The target was a phosphoadenosine phosphosulfate reductase family protein from Actinomycetes.

Target sequence: MTHVVQYSGGIGSWAAAQRVAAEHGTGNLVLLFADTGVEDDDLYRFLEESAAQLGAPLVRVADGRTQFEVFTDQRFLGNSRLAPCSAHLKQRPCRRWLEANADPARTVLHVGIDWSETRRLPAIVKGWAPWTVRFPMCDEPHLTKRQMLDWARALDVTPPRLYELGFAHNNCGGACVRAGQRQWKHLLATFPDRYAAAEASEQRIRADLGDVAILRERVRGESRPLTLTELRRRQQDTLL

Starting binder sequence: KELTEEEIAKSERIKEFAIKQYKKALKKVKKSKGGNPEEIKKKLIIAYQFMVPPYVPGMSEEEFIKKVLE

This is the structural model for those sequences.
Amino acid sequence: MTHVVQYSGGIGSWAAAQRVAAEHGTGNLVLLFADTGVEDDDLYRFLEESAAQLGAPLVRVADGRTQFEVFTDQRFLGNSRLAPCSAHLKQRPCRRWLEANADPARTVLHVGIDWSETRRLPAIVKGWAPWTVRFPMCDEPHLTKRQMLDWARALDVTPPRLYELGFAHNNCGGACVRAGQRQWKHLLATFPDRYAAAEASEQRIRADLGDVAILRERVRGESRPLTLTELRRRQQDTLL
Amino acid sequence: KELTEEEIAKSERIKEFAIKQYKKALKKVKKSKGGNPEEIKKKLIIAYQFMVPPYVPGMSEEEFIKKVLE
């Protein structure tokens, strides 16, 4: 039986891999990483260090595009409600690798989604058919993110720096289009060049598509686009 | 509560893996940080909490630390 872990560089996928290795050993364990090309540099250090700590091979797959290139190709700007970049940059490359390298009858895919999101499990299982899917972090004991980070430290694995810098997730270098205003404000303060790059990409897509934006806001009960340019301008005004 | 044969086998595999993992981590800490005994013990206590009582009934913290240090 081959065990494949979707290995994103987040602490949840690391903890899932720890549980899989503990139960099944490492002899038939594969850590499958879909590289978006826009990850924080420390994510790659964490992937390599943690894979070495586990004693399991790290397999990298990639679509080759960035999330904004996917949005341009789809003629759609991803946002918190719908972000096609995950399907194109993560799910498809992983599925292609599985189809080329794994027998569904002899393979279990492990996904690091936890017990707080169990309503999502049926769709994930259906989307990965015919592969058997397991969810190690849904098993008891249920762990918090803080506990998983402490666990990595106890194994002398340095956790990803984005968590220490105040980001909830270790993805897309902190520039995830599914994130809310609070994270984008934090990105502006922490990595202004990453914010500027996302802002420029949003402006370019708006030139083609019109009044679209990564963020939205409610004004008198009505939802409307909130651009990264406008968010930045508001933040600069409040500093005065 | 009686554990099934499968649950006992799983518990034994997890014990073995946990001890191996932390021996490996201990070796790395000694190499890079000079092997401070109090810091090592602190790490092992944390490791015990995450890998042993939730999964491995009956193994004490003292037993785990002793096994890792062998």

All structures and changes in binding reported here were computed, and none was measured.

Step 1 made the replacements K10E, K28Q, K33L and K43G in the starting design. Against the target, they made for a far worse predicted binder, with no reliable bound structure. Each lysine had formed a salt bridge with an acidic target residue: K10 with E23, K28 with E49, and K33 and K43 with D156. Removing these positive charges, and placing a glutamate near target E23, probably cost much of the electrostatic attraction, though no single replacement could be blamed.

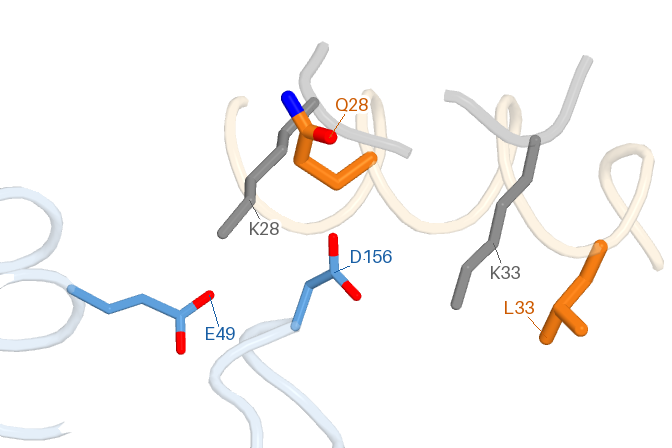
Binder replacements K28Q and K33L beside target E49 and D156, with old side chains gray, new ones orange and target residues blue. Throughout, dashed lines are the polar contacts of just the one model drawn; the text goes by what most predictions agree on, which may be fewer bonds.

Step 2 tried K43R and M59F. According to the prediction, this variant bound the target better than the running best, still the starting design. In the binder's second helix, R43 kept the lysine's salt bridge to target D156 and hydrogen bond to the backbone of target R153, and added packing against target A154. Loop position 59 had no consistent target contact with either side chain. The arginine was the likelier contributor, but the two were tested together, and both were carried forward.

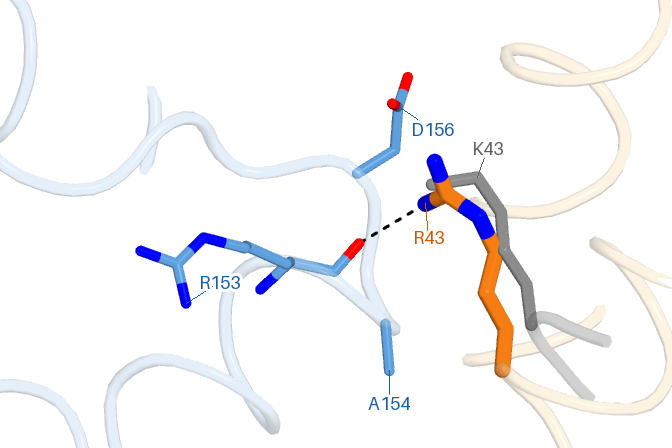
Binder K43R with target R153, A154 and D156.

Step 3 introduced Q21I and M51R. Predicted binding to the target was greatly reduced, and the complex could not be modelled with confidence. Q21, in the binder's first helix, had hydrogen-bonded to target Q53 and rested against target L155, while M51, in the second, had lain against target W151. Isoleucine has no side-chain group for hydrogen bonding, and arginine brought a charge to a hydrophobic contact, so either could have been responsible.

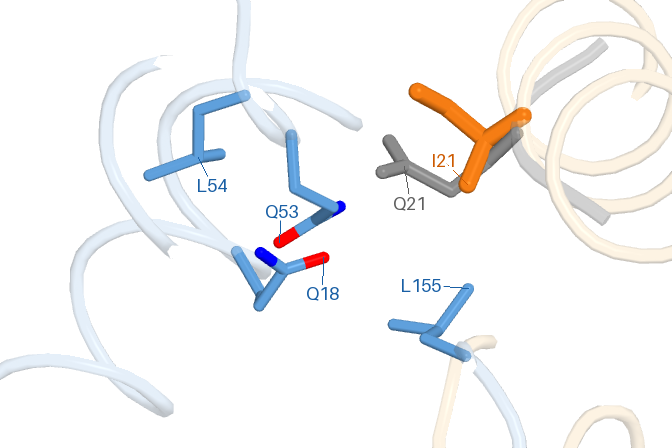
Binder Q21I with target Q18, Q53, L54 and L155.

Step 4 combined A25F and F50Y. Compared with the running best, these produced much looser predicted binding and no dependable placement of the binder. A25, in the first helix, had sat against target L155, where a phenyl ring may not have fitted. F50, in the second, had covered target L143, Q147 and W151, and tyrosine added a hydroxyl to that largely nonpolar contact. The two effects were not separated.

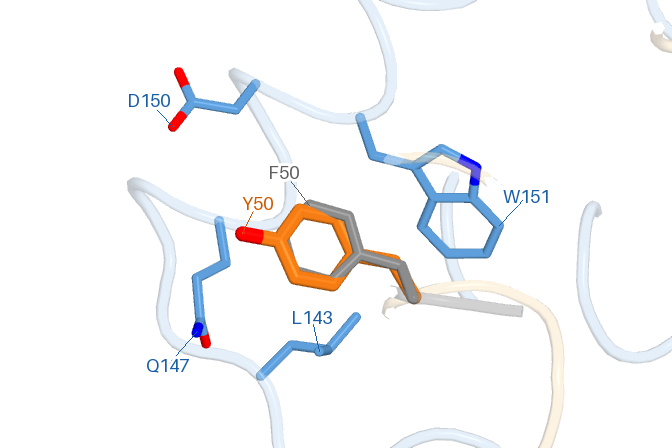
Binder F50Y with target L143, Q147, D150 and W151.

Step 5 paired Q21A with R43K. Modelled binding of the target deteriorated. Alanine gave up the hydrogen bonds to target Q53 and only grazed target L155. K43 still lay against target A154, but without the polar links to R153 and D156. Binder K24 also lost its bond to the backbone of target Q53, and binder Y55 its contact with target P141. The polar network had thinned along both binder helices, which plausibly explained the decline.

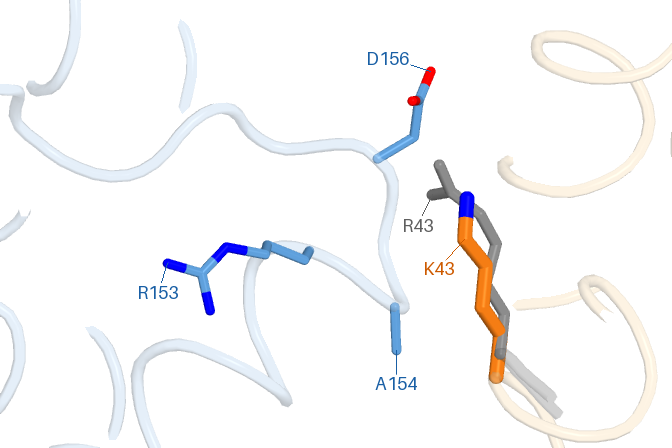
Binder R43K with target R153, A154 and D156.

Step 6 tested F17K alone. The replacement sharply reduced predicted affinity for the target and left no credible bound arrangement. From the binder's first helix, F17 had laid its ring over target A21 and A22. These small nonpolar residues offered nothing to pair with a charge, and a flexible lysine was presumably a poor substitute for a flat ring.

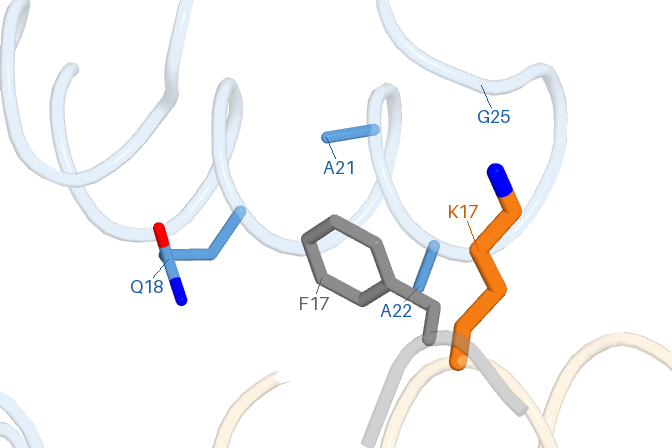
Binder F17K with target Q18, A21, A22 and G25.

Step 7 tried V29I, in the binder's first helix. Against the target, it made for a better predicted binder, and it was kept. Isoleucine packed against target D156 as valine had, while binder Y22 lost its hydrogen bond to target W151. The extra carbon may have filled the space more closely, but the contacts did not show a clear cause.

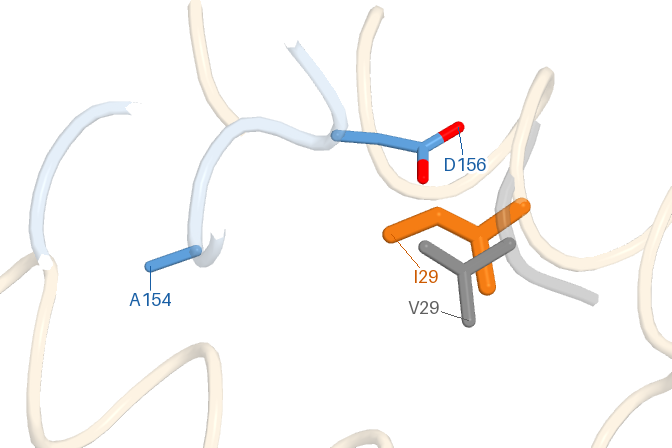
Binder V29I with target A154 and D156.

Step 8 brought together R13E, I14V, F17L and M51L. According to the prediction, the variant bound far worse than the running best, with no trustworthy model of the complex. R13 had donated a hydrogen bond to the backbone of target E23, which glutamate could not do, and the new charge may have repelled that residue. The other replacements shrank or reshaped the binder's nonpolar contacts: I14 on target A22, F17 on target A21 and A22, and M51 on target W151. Their individual costs remained unknown.

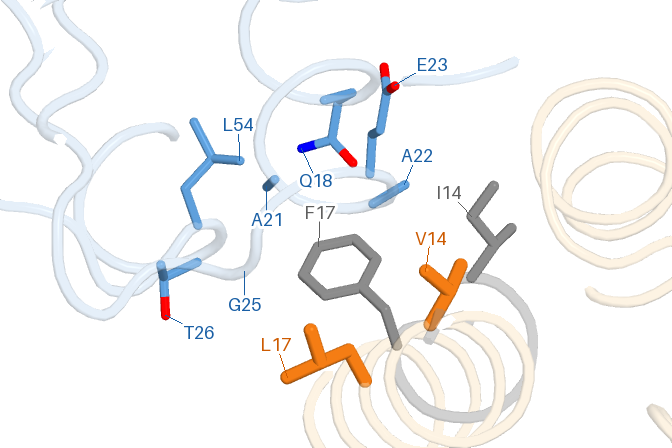
Binder F17L and I14V with target Q18, A21, A22, E23, G25, T26 and L54.

Step 9 tested F17H. Computed binding to the target was reduced. Histidine lay over target A21 and A22 just as phenylalanine had, and no other contact changed. The ring had become smaller and more polar, but the contacts did not account for the result.

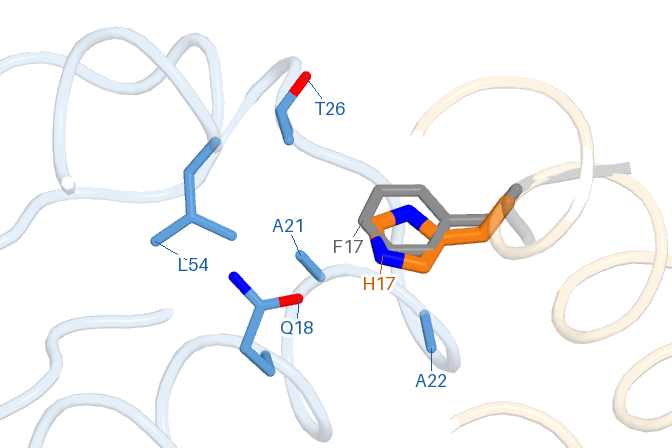
Binder F17H with target Q18, A21, A22, T26 and L54.

Step 10 tested R43K on its own. Compared with the running best, it produced looser predicted binding. Lysine retained the hydrogen bond to the backbone of target R153 and the packing on A154, but lost the salt bridge to D156. Binder Y22 regained its bond to target W151, evidently without compensating. Lysine had formed that salt bridge in the starting design, so arginine's longer, broader head probably just reached both polar partners more readily, in keeping with steps 2 and 5.

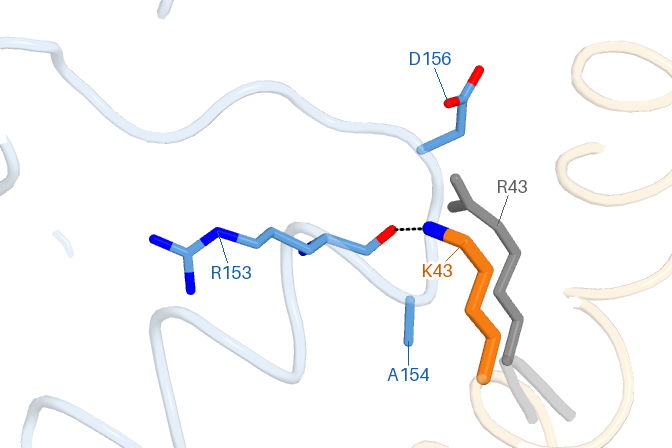
Binder R43K with target R153, A154 and D156.

Step 11 made the replacement P53Q in a binder loop. Modelled binding of the target improved, and the change was carried forward. Neither proline nor glutamine made lasting contact with the target, although binder Q21 now packed against target L155. Any effect was presumably indirect, perhaps because removing proline's backbone constraint let the binder settle differently.

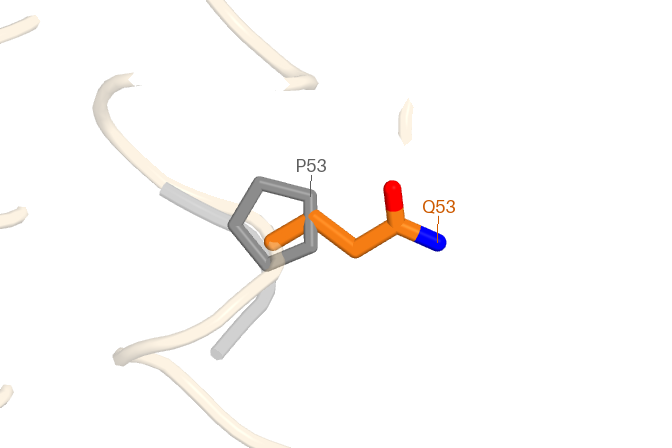
Binder P53Q, with no target residue close enough to be drawn.

Step 12 returned to F17H, now in the binder carrying P53Q. The replacement enhanced predicted affinity for the target and joined the running best. Histidine again covered target A21 and A22. Elsewhere, binder M51 gained packing on target L155 and binder Y55 on target P141, while binder Q21 lost its packing on L155. Only P53Q distinguished this from step 9, so histidine's value appeared to depend on how the rest of the binder sat, and its own contacts did not explain the reversal.

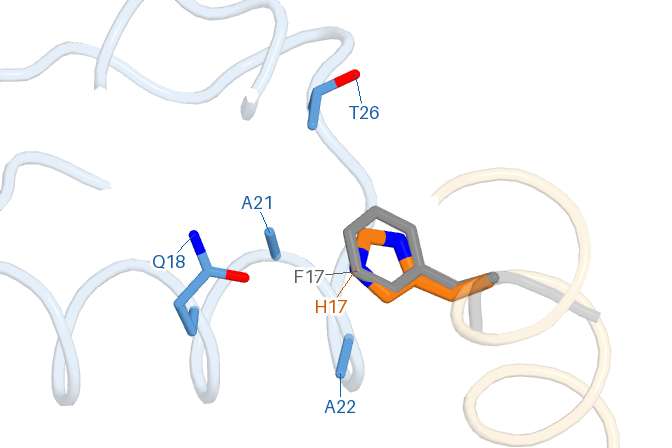
Binder F17H with target Q18, A21, A22 and T26.

Step 13 combined A25T, K28R, I29S and F50V. Against the target, they made for a worse predicted binder. T25 still met target L155, and S29 traded packing on target D156 for a hydrogen bond. R28, however, lost the lysine's salt bridge to target E49 and bond to the D156 backbone, merely brushing target Q53. V50 kept target W151 but no longer reached L143 or Q147. Binder K24 and R43 also lost their hydrogen bonds to the target backbone. Together, these losses apparently outweighed new contacts from binder Q21 to target Q18 and L155, and from binder I46 to target D150.

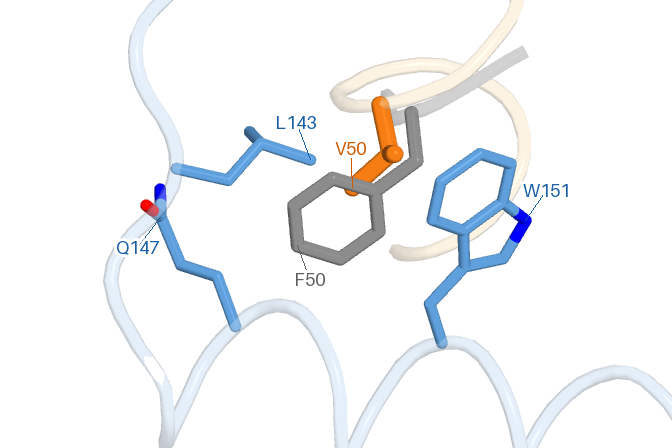
Binder F50V with target L143, Q147 and W151.

Step 14 introduced Y22F, A47V, F50I and Y55F. According to the prediction, this variant bound better than the running best, and all four were kept. In the second helix, V47 packed against target A154 and L155, where alanine had hardly reached A154. I50 gave up target L143 but held W151 and, unlike valine, Q147. F22 lost the tyrosine's hydrogen bond to the backbone of target A154 and touched A154 and L155 only lightly. In the loop, F55 stayed on target P141 without the bond to target R19.

Binder M51 lost contact with target L155, but new hydrogen bonds joined binder H17 and Q21 to target Q18, and the backbones of binder I14 and target A22. Fuller nonpolar packing and a closer first helix could have explained the gain, though no replacement was isolated.

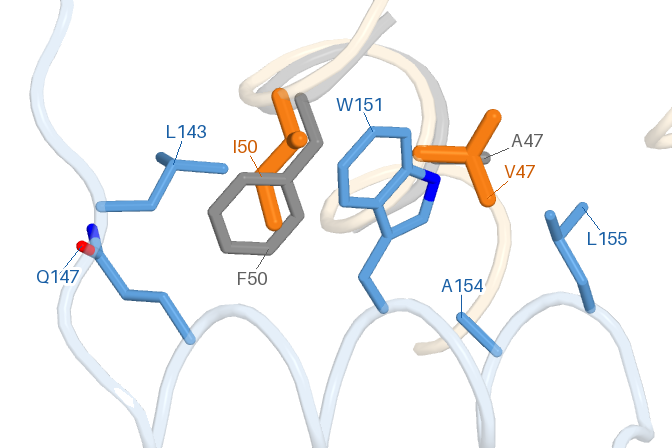
Binder F50I and A47V with target L143, Q147, W151, A154 and L155.

Step 15 made K10Q, A25D, I29L and R43M. Predicted binding to the target was greatly reduced, and no convincing complex emerged. Q10 and M43 lacked the charges that had paired with target E23 and D156. D25 put an acid where alanine had met hydrophobic target L155, and L29 altered the shape that had rested on D156. Lost charge pairing and a poorly placed acid were plausible joint causes.

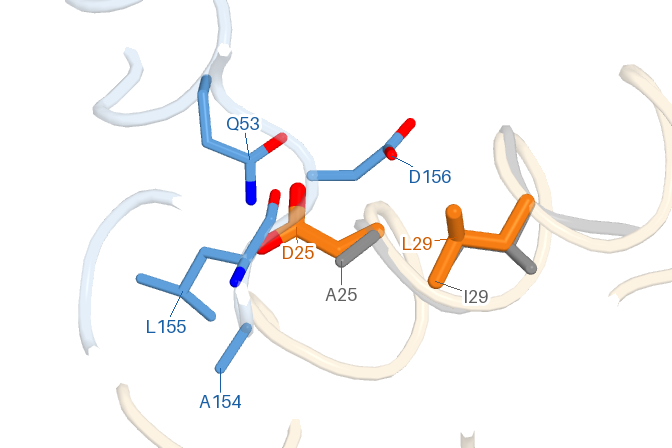
Binder A25D and I29L, laid onto the earlier design's pose, with target Q53, A154, L155 and D156.

The best design overall came from step 14 and carried F17H, Y22F, V29I, K43R, A47V, F50I, P53Q, Y55F and M59F. It was predicted to bind far better than the starting design, with a confidently modelled interface.

Final binder sequence: KELTEEEIAKSERIKEHAIKQFKKALKKIKKSKGGNPEEIKKRLIIVYQIMVQPFVPGFSEEEFIKKVLE

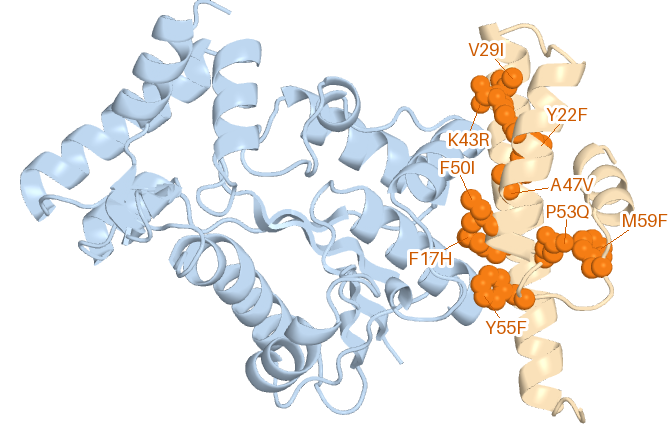
The final complex, with the target pale blue, the binder pale orange and side chains that differ from the start as orange spheres.

The predictions favored a binder that met this target's acidic residues with positive charges: K10 and R13 at target E23, K28 at target E49 and D156, and K33 and R43 at D156. Arginine was preferred to lysine at binder position 43, and isoleucine to valine at 29. Binder Q21 and K24 supplied hydrogen bonds to target Q53, with Q21 also reaching Q18.

Around target W151, A154 and L155, the favored binder surface was nonpolar, with a small A25 and moderately sized I46, V47, I50 and M51, while binder P54 and F55 covered target P141. Target A21 and A22 were best met by a ring at binder position 17, flanked by I14, with the choice between histidine and phenylalanine depending on context. The predictions disfavored lysine at 17 and, on the evidence of combined replacements only, stripping the positive charges, losing the polar side chain at 21, adding bulk or an acid at 25, shortening 50 to valine, or charging 51.